# Fitting a minibinder to a MerR-type domain

A glycine, with only backbone to offer, sat in a loop beside a patch of hydrophobic side chains and lysines. This was our site on a bacterial HTH MerR-type domain-containing protein.

The target: MKDNPINTEKPMFPISVIADILNVHPRTLRIYDEEKILSPKRTPKNRRLYSLNDIEKGKFIQFLTKNNGVNLAGIKIIIKLLKKLKVSPENYINIVATK

The starting binder, 80 residues long: EEEEEEEEEEEEEEDLREFRKEMRNLVRDGEENRFTLRIALKILRERLKISEDTRQKRRLRRYIRAVEKELRKAEEKEAQ

Co-folded model of the target and the binder:
Amino acid sequence: MKDNPINTEKPMFPISVIADILNVHPRTLRIYDEEKILSPKRTPKNRRLYSLNDIEKGKFIQFLTKNNGVNLAGIKIIIKLLKKLKVSPENYINIVATK
Amino acid sequence: EEEEEEEEEEEEEEDLREFRKEMRNLVRDGEENRFTLRIALKILRERLKISEDTRQKRRLRRYIRAVEKELRKAEEKEAQ
Repeated sequence: MKDNPINTEKPMFPISVIADILNVHPRTLRIYDEEKILSPKRTPKNRRLYSLNDIEKGKFIQFLTKNNGVNLAGIKIIIKLLKKLKVSPENYINIVATK
Repeated sequence: EEEEEEEEEEEEEEDLREFRKEMRNLVRDGEENRFTLRIALKILRERLKISEDTRQKRRLRRYIRAVEKELRKAEEKEAQ
């Protein structure tokens, strides 16, 4: 069907790149990993590698914390609900932000 | 076929029961959790808008009512 669609789950981005994209300090991403909110794959040298889906999840987490006052426990509940409803990560912000 | 539908309904009831418990715990655990309830409600309502499956609509409405009940409790406490 499709001509080599982009694999949004493929690990591609080191922590410094995703930190720049999300405009956060790398320490924030390490905390998200430790709290199991956003956990990237690891290289054989044990370095974090993030996917396109991880970037979208990161954008959503920042949206919830900065704009809506949701705490870490709430983030986990919201993401659990989105997964149950089979919403793709690239649509997380859209479903919440739609007026 | 009919037996598979029964198992799916049992799983859905268990999921709803767990969800209701989670929503009640949010209201009990703190006033700030009303923000989580508002986001959950928005997600459920948006999902309902695009659903074309009658069974899924019925399930979504049950989840929505559960969140609305708990959010009303949280907002009433804030008003006092």

The binder's second helix supplied most of the contact. Every structure and outcome I describe was predicted by computer, and none was measured.

## T36F, A40E, E46Y and Y63N

We began with binder Thr36 against target Gly74 and Ile78, and binder Glu46 against target Ile95 and Thr98. Binder Ala40 and Tyr63 only grazed the surface.

These mutations were expected to weaken binding. The binder shifted, its Tyr46 reaching target Asn91 while its Asn33 lost a hydrogen bond to target Asn71. Added bulk and charge near the hydrophobic patch may have displaced it.

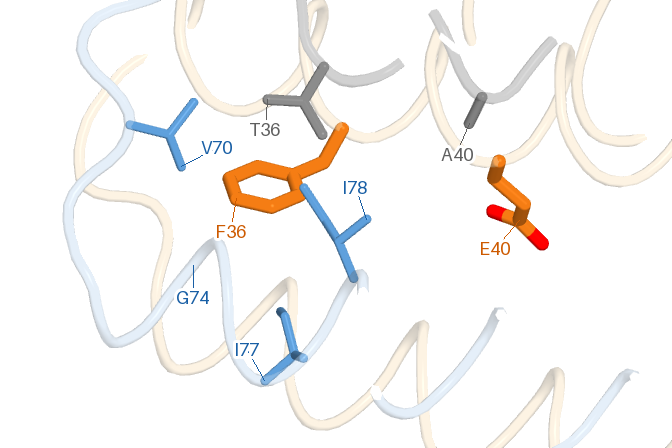
T36F and A40E near target Gly74, Ile77 and Ile78 (blue), with old side chains (gray) overlaid on the new pose and new ones in orange. Throughout, dashed lines are the polar contacts of just the one model drawn; some don't hold up in repeat predictions, and the text doesn't count them.

## F35R, A40V, R47K and Y63L

Binder Phe35 lay against that loop glycine, Gly69, and binder Arg47 hydrogen-bonded to target Leu85's backbone. Positions 40 and 63 contributed little contact.

Versus the starting design, this candidate was predicted to bind about equally well. Binder Arg35 and Lys47 kept their predecessors' partners, which may explain the tie. Nothing was carried forward.

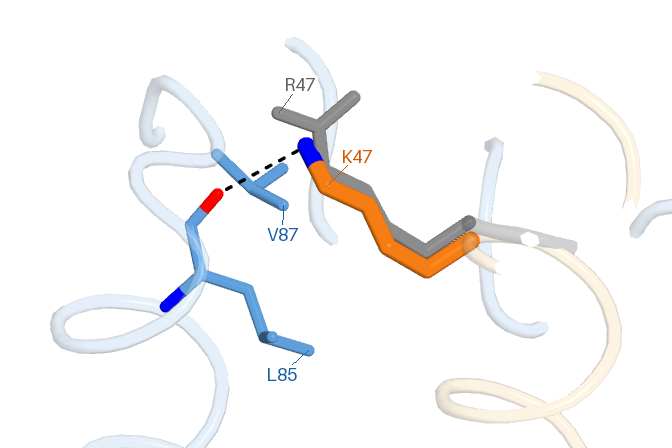
R47K beside target Leu85 and Val87.

## F35L, I39L, A40V and L44M

All four mutations fell on helix 2, where binder Ile39 nestled among target Leu64, Asn68, Ile78 and Val96, and binder Leu44 met target Leu81.

Afterward, the binder showed a large loss in predicted affinity. It moved to another surface, around target Ile6, Phe13 and Ile21. Shape, I suspect, mattered beyond hydrophobicity alone.

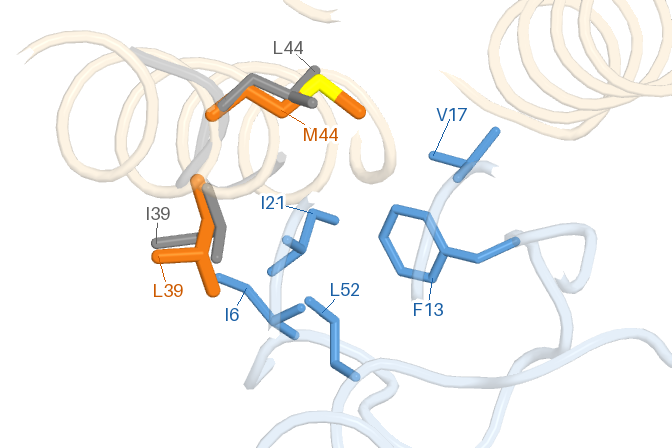
I39L and L44M near target Ile21 and Leu52, with the old binder overlaid on the new pose.

## E22H, K42E, L44K and E46Q

Binder Glu22, on helix 1, formed a salt bridge with target Lys80. Binder Lys42 and Glu46 touched target Thr98, while binder Leu44 covered target Leu81.

When these mutations were applied, computed binding weakened sharply, and no reliable arrangement emerged. Removing the acid at 22 and bringing charge against a leucine were both plausible causes.

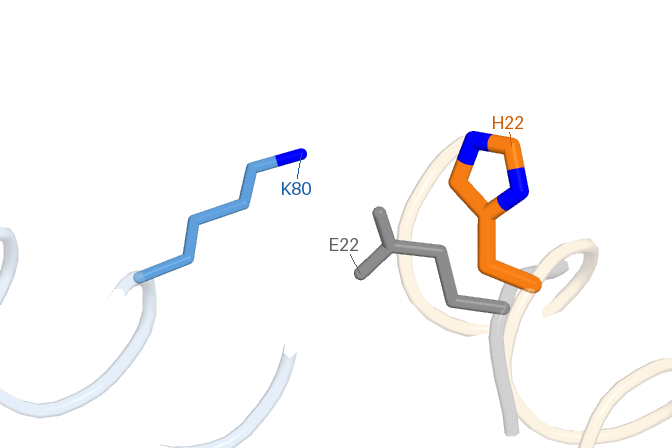
E22H near target Lys80, with the variant placed on the earlier pose.

## E22Q, T36Y, K42I and R47W

Binder Glu22, Lys42 and Arg47 all made polar links to the target, and binder Thr36 sat against target Gly74.

The mutations made predicted binding much weaker, leaving the binder's placement uncertain. Lost polar links or crowding by the new rings could have been responsible.

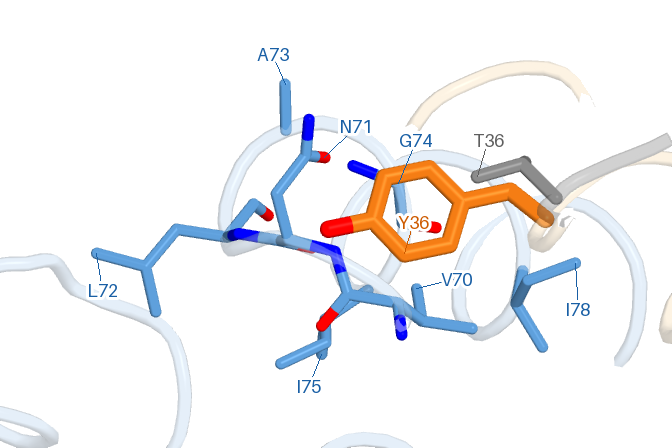
T36Y near target Gly74 and Ile78, with the variant placed on the earlier pose.

## F19Y

Binder Phe19, on helix 1, just brushed target Leu81. What would one added hydroxyl do?

The affinity prediction was a steep decline, with no dependable pose. Burying a polar group might have been costly, but so light a contact did not explain the result.

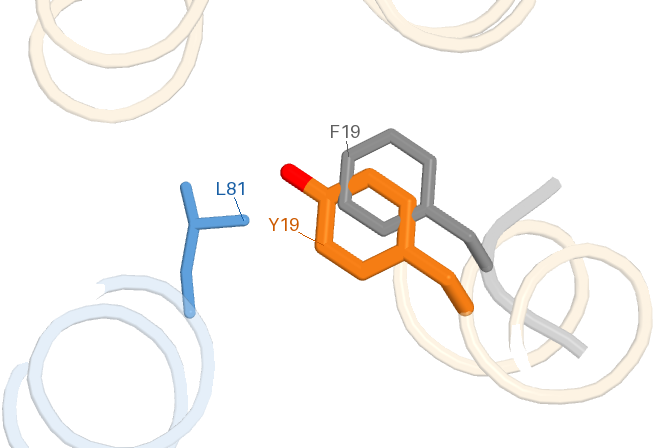
F19Y beside target Leu81.

## D15E, E18D, L26F and R47N

Binder Asp15 and Glu18 were scarcely engaged, whereas its Leu26 and Arg47 met target Ile77 and Leu85, respectively.

This set was expected to weaken binding greatly, and it yielded no trustworthy complex. Perhaps phenylalanine crowded the interface, or asparagine fell short of the target backbone.

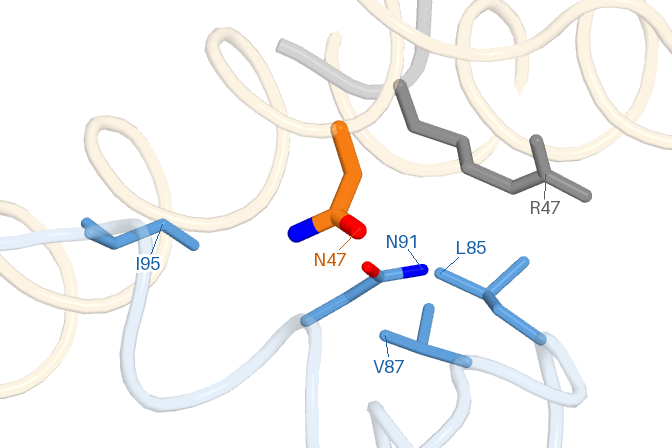
R47N near target Leu85, Val87 and Ile95.

## E22D, E32N, F35R and I39V

Binder Glu22 paired with target Lys80, and binder Glu32 skimmed target Asn71. Binder Phe35 faced the loop glycine, and its Ile39 the hydrophobic patch.

Versus the starting design, this candidate was predicted to bind better, becoming the best design so far. Binder Asn32 hydrogen-bonded to target Asn71, and binder Arg35 to the glycine's backbone, while its Asp22 and Val39 retained the old partners. Better bonding to the loop probably helped, though no mutation was isolated.

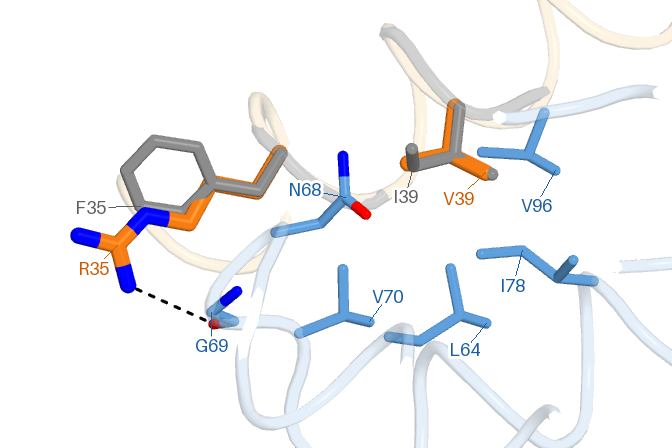
I39V and F35R near target Asn68, Gly69, Ile78 and Val96.

## E18R, D22F, R35Y and K42R

Binder Glu18 and Asp22 now both paired with target Lys80. Binder Arg35 and Lys42 bonded to the backbones of target Gly69 and Thr98.

After these mutations, predicted affinity stayed about level, and they were not kept. The binder relocated, its Phe22 meeting target Pro14 and Leu49, so the tie said little about the original site.

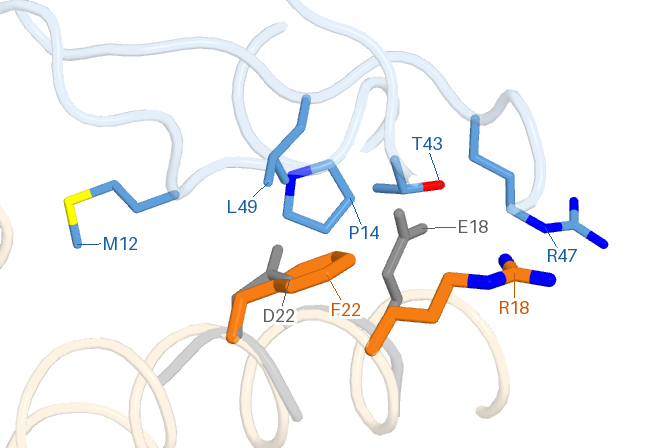
D22F and E18R near target Pro14, Arg47 and Leu49, with the old binder overlaid on the new pose.

## E18W, D22S, N32Y and I43E

The same two acids changed, along with the binder's loop-binding Asn32 and its Ile43, which lay among target Leu82, Ile95 and Val96.

With these applied, modelled binding remained about the same, and the best design so far stood. In a different pose, binder Glu43 paired with target Lys59, perhaps sparing its charge a hydrophobic setting.

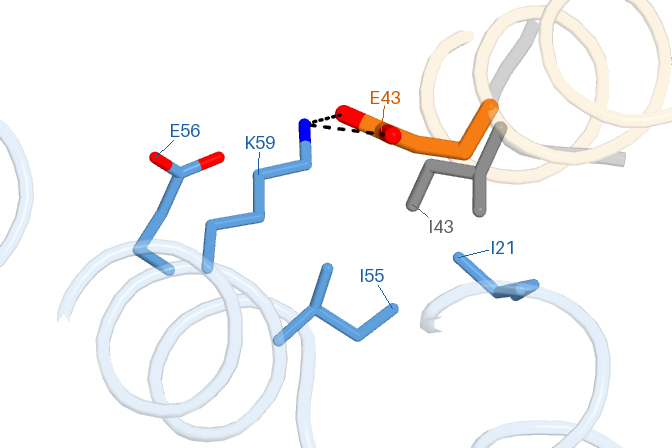
I43E near target Ile21, Glu56 and Lys59, with the old binder overlaid on the new pose.

## L26N, N32A, I43L and R47V

Binder Leu26 and Ile43 made hydrophobic contacts, while its Asn32 and Arg47 hydrogen-bonded to target Asn71 and Leu85.

The mutations made predicted binding weaker. Alanine and valine could not supply those hydrogen bonds, and binder Leu43 only skimmed the patch. Any of these losses might have contributed.

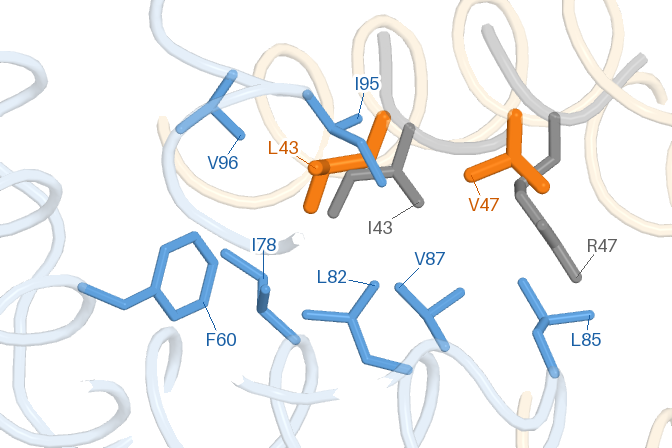
I43L and R47V near target Leu82, Leu85, Ile95 and Val96.

## E70S

Binder Glu70, on helix 3, had no lasting contact with the target.

The affinity prediction was an improvement, and the mutation was kept. Serine made no lasting contact either, so the interface offered no explanation.

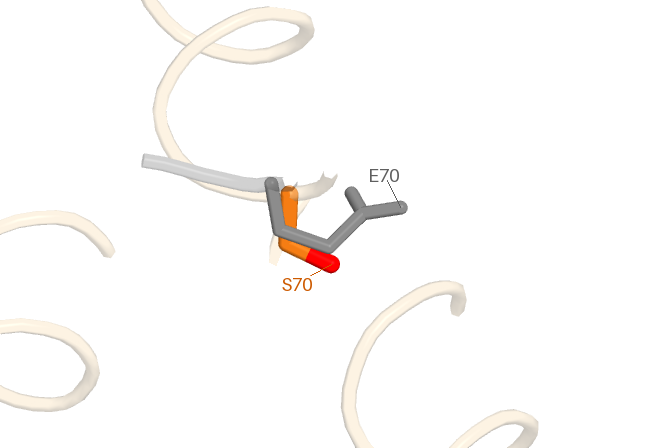
E70S, with no target residue close enough to draw.

## F19L, I43L, L44F and E46D

Binder Phe19 and Leu44 both rested on target Leu81, and binder Ile43 and Glu46 on target Ile95.

These mutations were expected to weaken binding severely. No convincing pose remained, suggesting that this surface discriminated among chemically similar side chains.

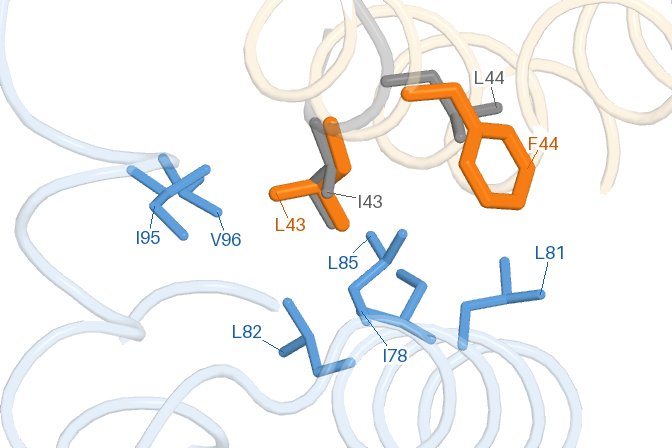
I43L and L44F near target Leu81, Leu82 and Ile95.

## D15M, D22W, R35Y and V39D

Binder Asp15 and Asp22 paired with target Lys84 and Lys80. Binder Arg35 touched the loop glycine, and its Val39 occupied the hydrophobic patch.

Versus the best design so far, this candidate was predicted to bind far worse. It moved elsewhere, with binder Trp22 on target Leu49. Losing salt bridges and charging position 39 probably disfavored the original site.

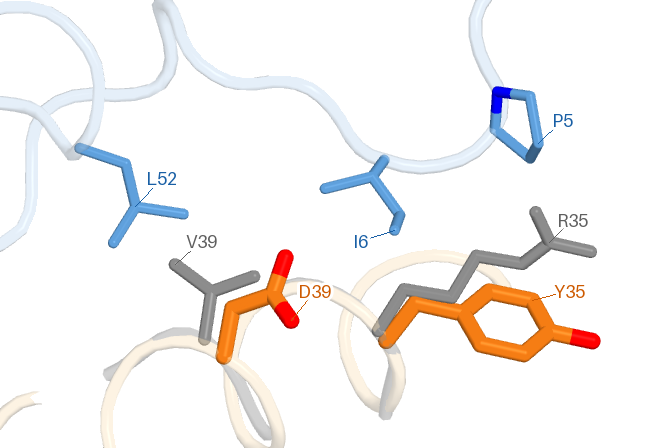
V39D and R35Y near target Pro5 and Ile6, with the old binder overlaid on the new pose.

## E18D, E46N, D53T and V67A

Binder Glu18 bridged target Lys80 and Lys84, and binder Glu46 leaned on target Ile95 and Thr98. The binder's Asp53, in a loop, and Val67, on helix 3, had no steady target partners.

After these mutations, the binder showed a gain in predicted affinity, and all four were kept. Its Asp18 preserved the salt bridges, while its Asn46 hydrogen-bonded to the backbones of target Ile95 and Thr98. Binder Lys49 and Arg59 also gained backbone bonds. Those bonds plausibly helped, but the credit belonged to the whole set.

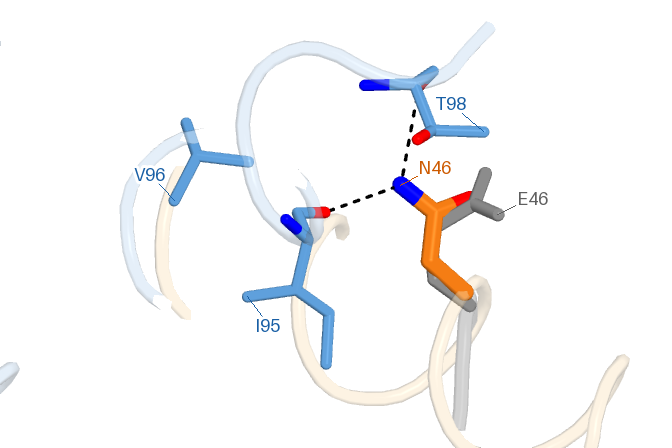
E46N beside target Ile95, Val96 and Thr98.

## R35F, R47K, L60I and Y63M

Binder Arg35 and Arg47 bonded to the backbones of target Gly69 and Leu85. On helix 3, binder Leu60 grazed target Leu85, and binder Tyr63 met target Leu81.

When these mutations were applied, computed binding weakened greatly. The pose slipped, binder Phe35 moved to target Asn68, and positions 60 and 63 disengaged. Losing the arginines' hydrogen bonds may have mattered, although binder Lys47 had kept its bond in an earlier candidate.

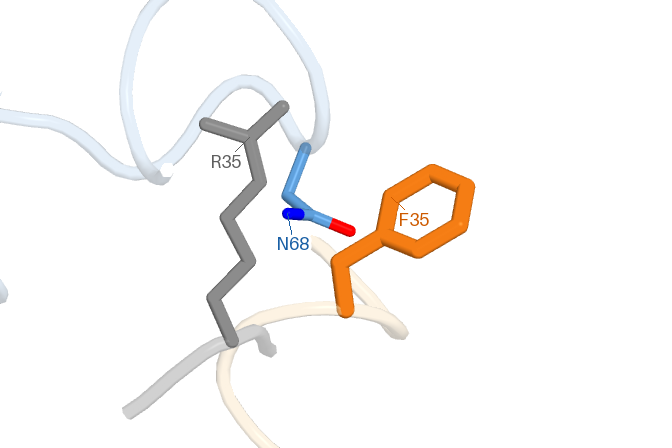
R35F near target Asn68, with the old binder overlaid on the new pose.

## What this target wanted

The best design overall carried E18D, E22D, E32N, F35R, I39V, E46N, D53T, V67A and E70S. It was predicted to bind far better than the start, through a confidently modelled interface.

Its sequence: EEEEEEEEEEEEEEDLRDFRKDMRNLVRDGENNRRTLRVALKILRNRLKISETTRQKRRLRRYIRAAEKSLRKAEEKEAQ

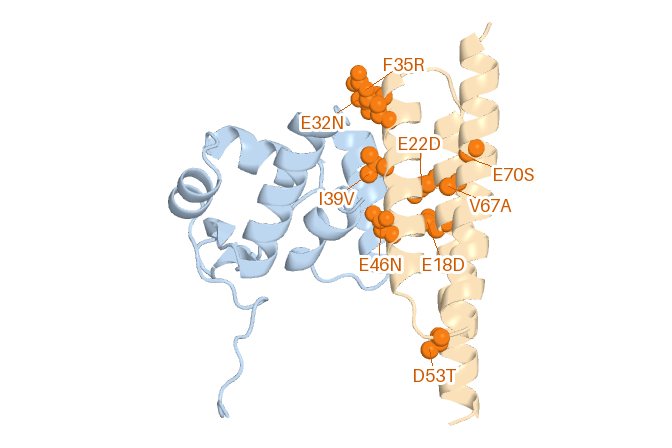
The final complex, with the target pale blue, the binder pale orange and mutated side chains as orange spheres.

So what should you take away? The predictions favored a hydrophobic center, with binder Val39, Ile43 and Leu44 covering target Ile78, Leu81, Leu82 and Val96, flanked by binder Phe19, Leu26 and a compact Thr36.

Around that center, they favored acids at binder positions 18 and 22, facing the target's lysines. They also favored hydrogen-bond donors for the target's backbone: asparagines at binder positions 32 and 46, and arginines at 35 and 47.

They disfavored tyrosine at binder position 19, and candidates that put charge or larger rings into the center lost predicted affinity or left the site. Most mutations came in groups, so treat these preferences as inferences, and remember that one predicted gain arose away from the interface.